The starting design was a helical minibinder of 63 residues, modelled with its first and third helices lying against a mostly helical surface of competence protein ComN from Bacillales.

Target: MSENFNYVEMRDYIEPFLRSKHEEFQLLGIERLSIDDLWDFVLFTIEKKKADKPSRLYQLVNHVMSLSVNDYMNKLRVDMFKGTEIQLTDDLFSSFN

Starting binder: SPPLKRALKVLLAIMQGKPPPVSRKEMRELRDYVEELAKEDTAEKVVALYEEIVEVLDEKLAQ

The predicted pose of the binder on its target:
Amino acid sequence: MSENFNYVEMRDYIEPFLRSKHEEFQLLGIERLSIDDLWDFVLFTIEKKKADKPSRLYQLVNHVMSLSVNDYMNKLRVDMFKGTEIQLTDDLFSSFN
Amino acid sequence: SPPLKRALKVLLAIMQGKPPPVSRKEMRELRDYVEELAKEDTAEKVVALYEEIVEVLDEKLAQ
């Protein structure tokens, strides 16, 4: 079975919806997120799906429209934990010692 | 656009096998709205998306 739905290529097909989601995130306080960063987040969330990955344009749009600021904040917390885990551990040792 | 976002919520419900959260009258109105967008937009790729949306809504309305 061959999958010919190239998500990177499909970005242009759904551009108005990606822009709309980007504006939503900015209005809700995620002001430093670029549209490219949002697209990377979209791709990340598709990769994490175990089943029912978008295979049609409207399914991809529905996926984008379903993303919440909370979903993004959870990824940020995980990413900061990994980076800050190293830095936080170092800072904690410094503070105690 | 609000009508387009509402059309996408309808498509999400259809994709999930759930009852659409709108009446058949509203679904027809949303379908007609998206069809008008497809006629206005000069970006071929985005038009392809709008046409796919209309197709899915038409299939649902025929049931």

Helix 1 offered a row of hydrophobic side chains, including Leu8 against target Phe17 and Val61. Helix 3 contributed Leu49, flanked by salt bridges from binder Lys45 to target Asp12 and from binder Glu52 to target Arg56. All structures, gains, losses and ties described here were computed, not measured.

## Variant 1: L11H+M15N

Binder Leu11 touched target Tyr58, and Met15 touched target Gln59. Mutating both was predicted to impair binding. The complex could not be modelled reliably, but the polar replacements may have covered this patch less well.

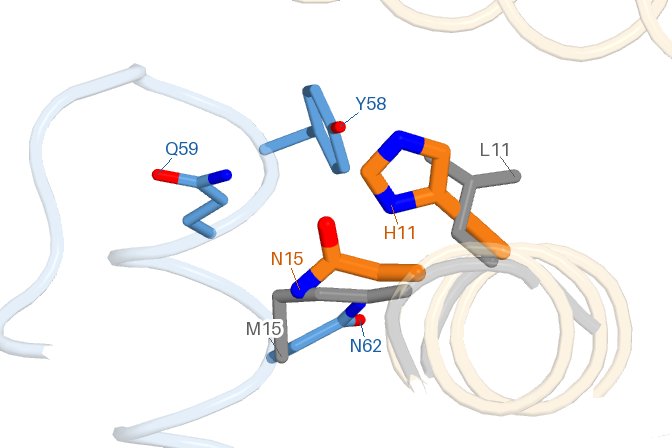
L11H+M15N overlaid on the earlier pose near target Tyr58, Gln59 and Asn62, with old side chains gray, new ones orange and target residues blue. Only one of the repeated predictions is pictured each time, with dashes for its possible hydrogen bonds; the discussion ignores those that don't recur across predictions.

## Variant 2: L11Q+M15Y

The same neighbors of target Tyr58 and Gln59 became glutamine and tyrosine. Predicted binding was reduced, and the binder's placement was uncertain. Glutamine may have been a poor partner for the target's aromatic ring.

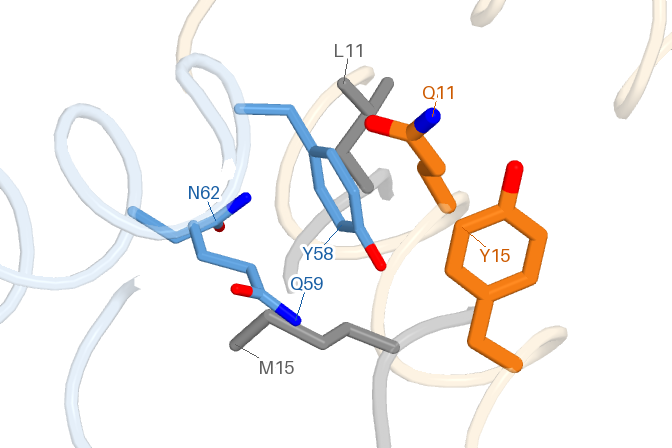
L11Q+M15Y beside target Tyr58, Gln59 and Asn62.

## Variant 3: K45H

Binder Lys45 lay against target Tyr13 and paired with Asp12. Histidine here was expected to hurt. No dependable structure emerged, but a shorter, mostly neutral side chain probably sacrificed the salt bridge.

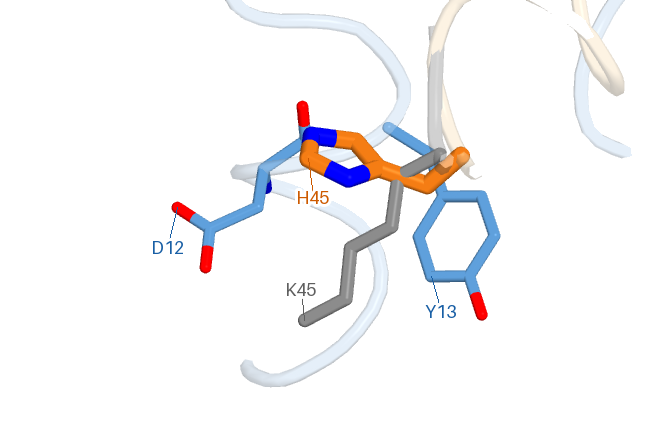
K45H overlaid on the earlier pose near target Asp12 and Tyr13.

## Variant 4: L11K+L49Y

Both binder leucines contacted target Tyr58, and Leu49 also reached target Phe17, Leu57 and Val61. The variant was predicted to bind worse. Its geometry was unresolved, though a charge and a bulky phenol may have suited these nonpolar contacts poorly.

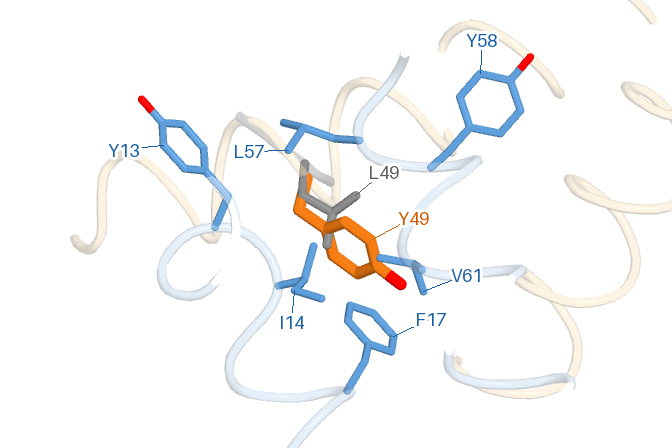
L49Y overlaid on the earlier pose among target Phe17, Leu57, Tyr58 and Val61.

## Variant 5: L12N+K45W

These mutations replaced binder Leu12, next to target Asn62, and Lys45, the partner of target Asp12. The result was a predicted loss, without a trustworthy pose. Tryptophan's inability to form a salt bridge may have contributed.

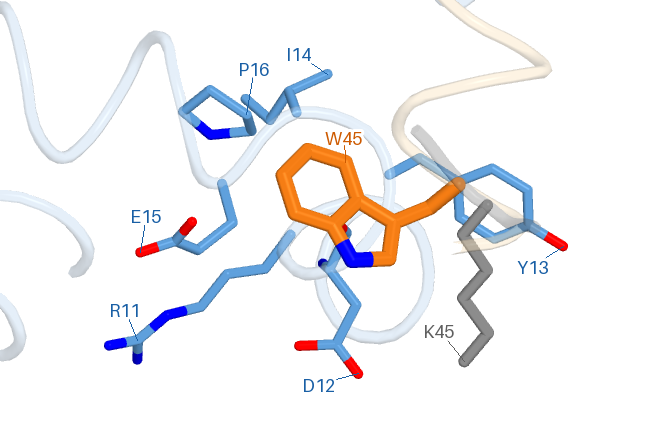
K45W overlaid on the earlier pose near target Asp12, Tyr13 and Pro16.

## Variant 6: K45L+V56K

Binder Lys45, beside target Asp12 and Tyr13, became leucine, while Val56, against target Tyr58, became lysine. Together they were predicted to impair binding. No clear pose resulted, but losing the charge at binder position 45 was again a plausible cause.

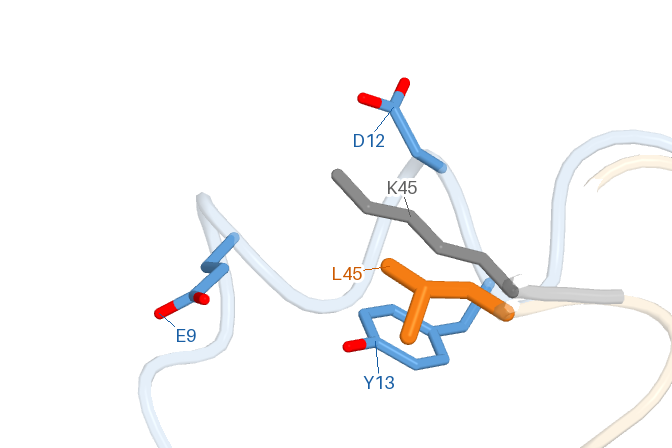
K45L overlaid on the earlier pose near target Glu9, Asp12 and Tyr13.

## Variant 7: L4E+L49F

Binder Leu4 and Leu49 both rested on target Phe17. With glutamate and phenylalanine in their places, predicted binding was reduced. The model was uncertain; either charge beside the ring or crowding could have been responsible.

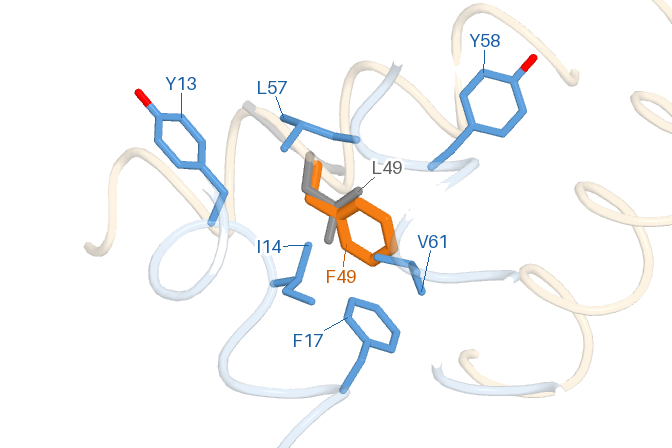
L49F overlaid on the earlier pose among target Phe17, Leu57, Tyr58 and Val61.

## Variant 8: L11S+L12F

These adjacent binder leucines met target Tyr58 and Asn62, respectively. Their replacement brought a predicted loss and no reliable complex. Serine may have offered too little surface, or phenylalanine too much bulk.

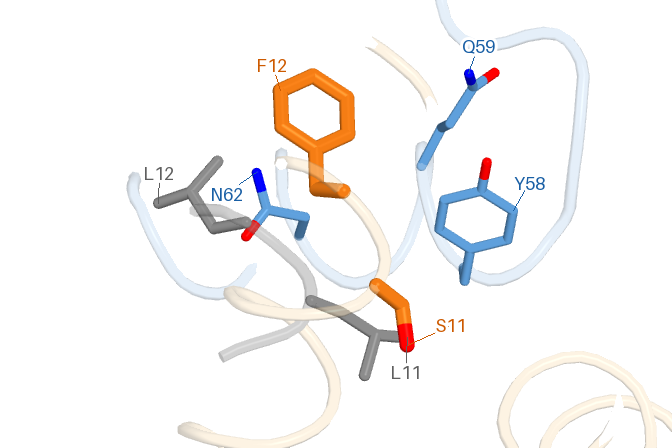
L11S+L12F beside target Tyr58, Gln59 and Asn62.

## Variant 9: L49E+E52R

Binder Leu49 sat in the hydrophobic patch around target Phe17. Binder Glu52 paired with target Arg56 and hydrogen-bonded to the backbone of Leu57 and Tyr58. The double mutation was expected to hurt. Although no pose was established, burying a carboxylate or facing one arginine with another could have been costly.

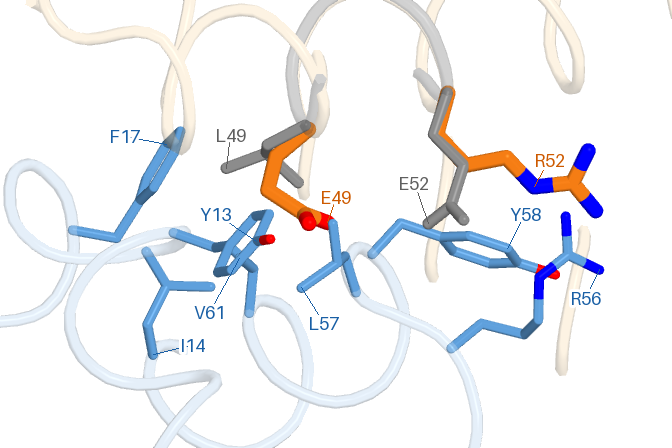
L49E+E52R overlaid on the earlier pose near target Phe17, Arg56, Leu57 and Tyr58.

## Variant 10: A13K+M15K

Lysines replaced binder Ala13, which had no consistent target contact, and Met15, which touched target Gln59. This variant was predicted to bind worse, so the starting design remained the current lead. Without a credible pose, the cause was unclear.

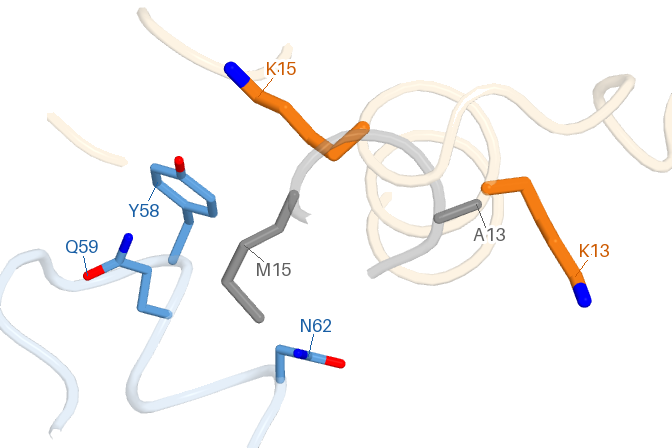
A13K+M15K with target Tyr58, Gln59 and Asn62.

## Variant 11: K5M+L11Y

Binder Lys5 made no lasting contact, while Leu11 leaned on target Tyr58. The pair produced a large predicted gain and became the current lead.

Met5 reached target Phe17, Ser20 and Met65, and Tyr11 stayed against target Tyr58. Binder Leu12 and Met15 now touched that ring too, and binder Gln16 hydrogen-bonded to target Asn62. Binder Met15, Leu49 and Glu52 lost their packing with target Gln59, Val61 and Arg56, respectively. Methionine's nonpolar reach and fuller coverage of Tyr58 were both plausible contributors, but neither mutation was tested alone.

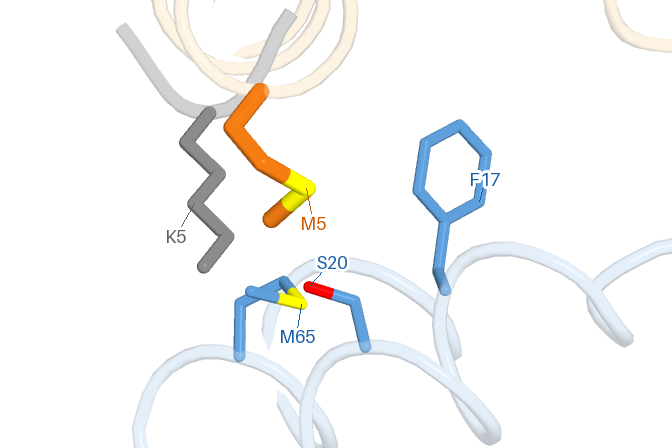
K5M beside target Phe17, Ser20 and Met65.

## Variant 12: L12A+I53W

In the current lead, Leu12 contacted target Tyr58 and Asn62, and Ile53 only grazed target Phe17. Predicted binding was greatly reduced by the two mutations. The binder could not be placed with confidence; alanine may have left a gap, or tryptophan may have pushed the surfaces apart.

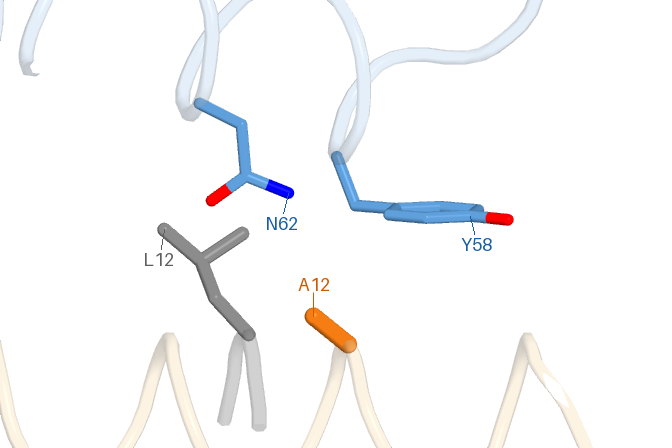
L12A beside target Tyr58 and Asn62.

## Variant 13: L12V

Binder Leu12, against target Tyr58 and Asn62, was shortened to valine. This alone was predicted to improve binding, and it joined K5M+L11Y in the current lead.

Val12 contacted target Val61 and Asn62. The backbone of binder Ser1 hydrogen-bonded to target Ser20, binder Lys9 reached target Met65, and binder Leu4 shifted from target Phe17 to Pro16. Binder Gln16 lost its hydrogen bond, and Leu8 lost its packing with target Met65. A compact, branched side chain probably let helix 1 settle more favorably.

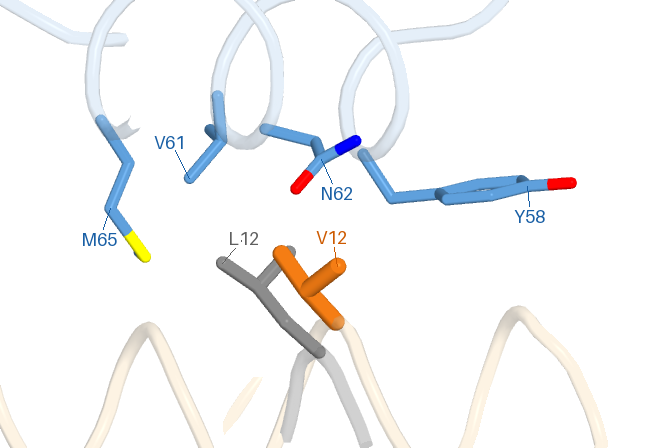
L12V among target Tyr58, Val61, Asn62 and Met65.

## Variant 14: M5D+M15E

Acids replaced binder Met5, which touched target Phe17 and Ser20, and Met15, which touched target Tyr58. Predicted binding was essentially unchanged, and neither mutation was kept. Asp5 hydrogen-bonded to target Ser20, perhaps offsetting lost packing, while Glu15 still lay against the target tyrosine. Neither methionine appeared essential in this background.

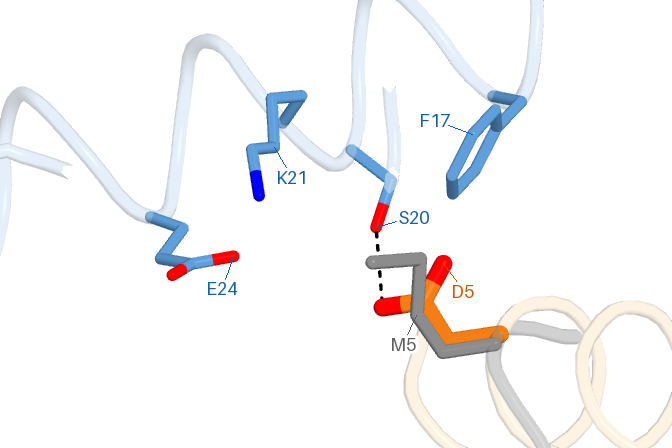
M5D near target Phe17, Ser20, Lys21 and Glu24.

## Variant 15: L8G+K60R

Binder Leu8 contacted target Phe17 and Val61, whereas Lys60 had no regular partner on the target. The variant was predicted to bind better and became the current lead.

Gly8 only brushed target Phe17 and Met65, and Arg60 remained unengaged. Binder Leu4 regained target Phe17. Binder Met5 and Val12 picked up target Met65 while giving up Phe17 and Val61, respectively, and binder Lys45 lost a contact with target Glu9. Glycine usually costs helix stability and packing, but removing bulk may have let its neighbors fit better. The contacts did not fully explain the result or separate the two mutations.

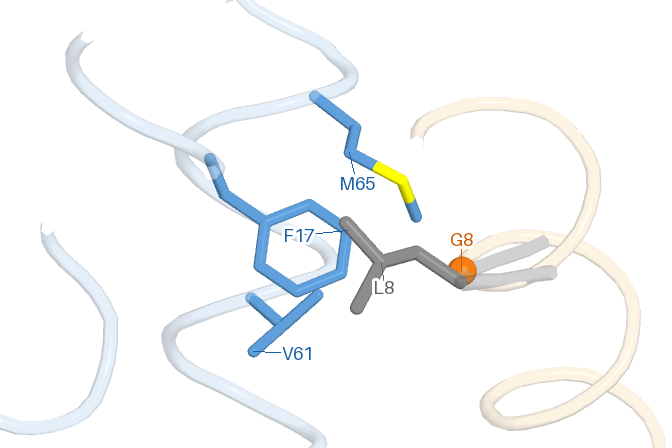
L8G beside target Phe17, Val61 and Met65.

## Variant 16: V46M

Binder Val46 rested on target Pro16. Methionine left predicted binding about the same and was not carried forward. It touched target Glu15 as well as Pro16, but that extra contact may only have paid for ordering a flexible side chain.

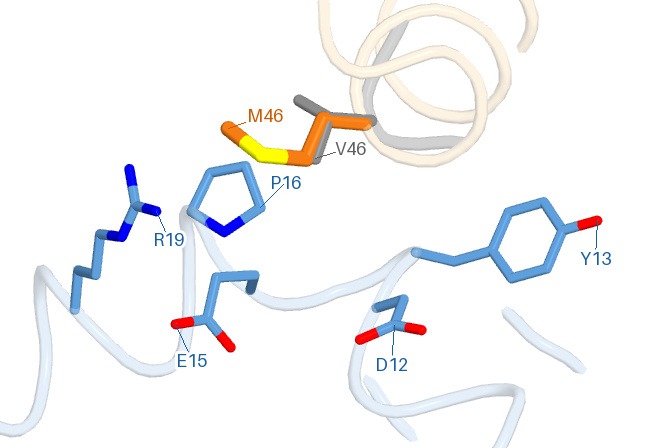
V46M near target Glu15 and Pro16.

## Variant 17: K9W+Y50M

Binder Lys9 contacted target Met65, and Tyr50 contacted target Pro16. Their replacement was expected neither to help nor to hurt appreciably, so the current lead stood. Trp9 spanned target Met65 and Ser66, while Met50 only skimmed target Phe17. Contact added at one site may have balanced contact lost at the other.

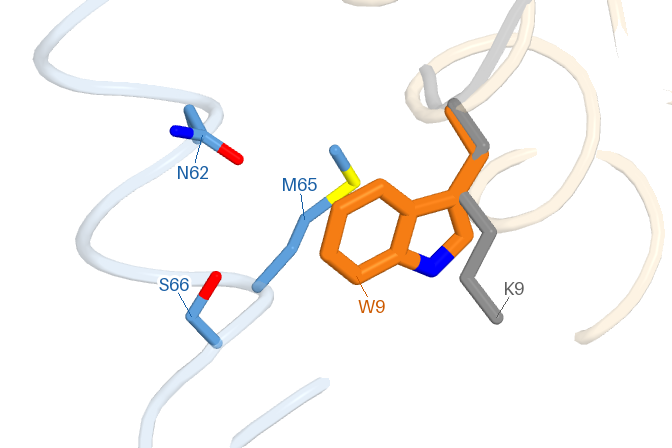
K9W near target Asn62, Met65 and Ser66.

## The resulting design

Variant 15 was best overall. It carried K5M+L8G+L11Y+L12V+K60R, had a confidently modelled interface, and was predicted to bind far better than the start.

Final binder: SPPLMRAGKVYVAIMQGKPPPVSRKEMRELRDYVEELAKEDTAEKVVALYEEIVEVLDERLAQ

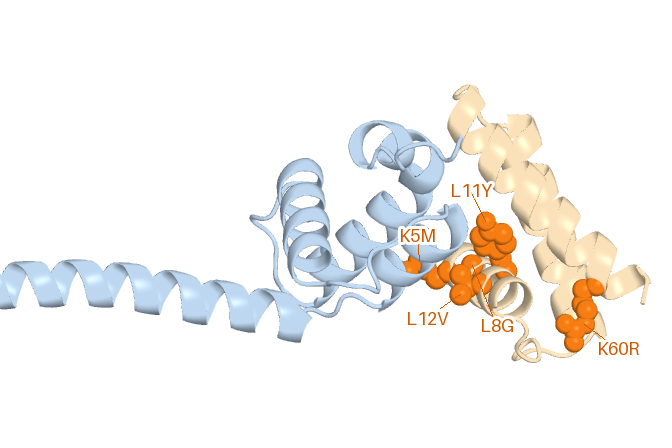
The final complex, with the target pale blue, the binder pale orange and side chains that differ from the start as orange spheres.

On binder helix 1, the predictions favored tyrosine at position 11 against target Tyr58 and compact valine at 12 against target Asn62 and Met65. They also favored methionine at 5 and glycine at 8, although these, like Tyr11, arrived in double mutations. Binder positions 5 and 15 jointly tolerated acids.

On helix 3, they favored keeping Lys45 for its salt bridge to target Asp12, and aliphatic Leu49 against target Ile14 and Phe17. Binder Leu4, Val46, Tyr50 and Ile53 completed the largely nonpolar cover over target Pro16 and Phe17.

The predictions argued against removing the positive charge at binder position 45. With less certainty, because the mutations came in pairs, they also disfavored small polar or charged residues at 11, aromatic or acidic residues at 49, and alanine, asparagine or phenylalanine at 12.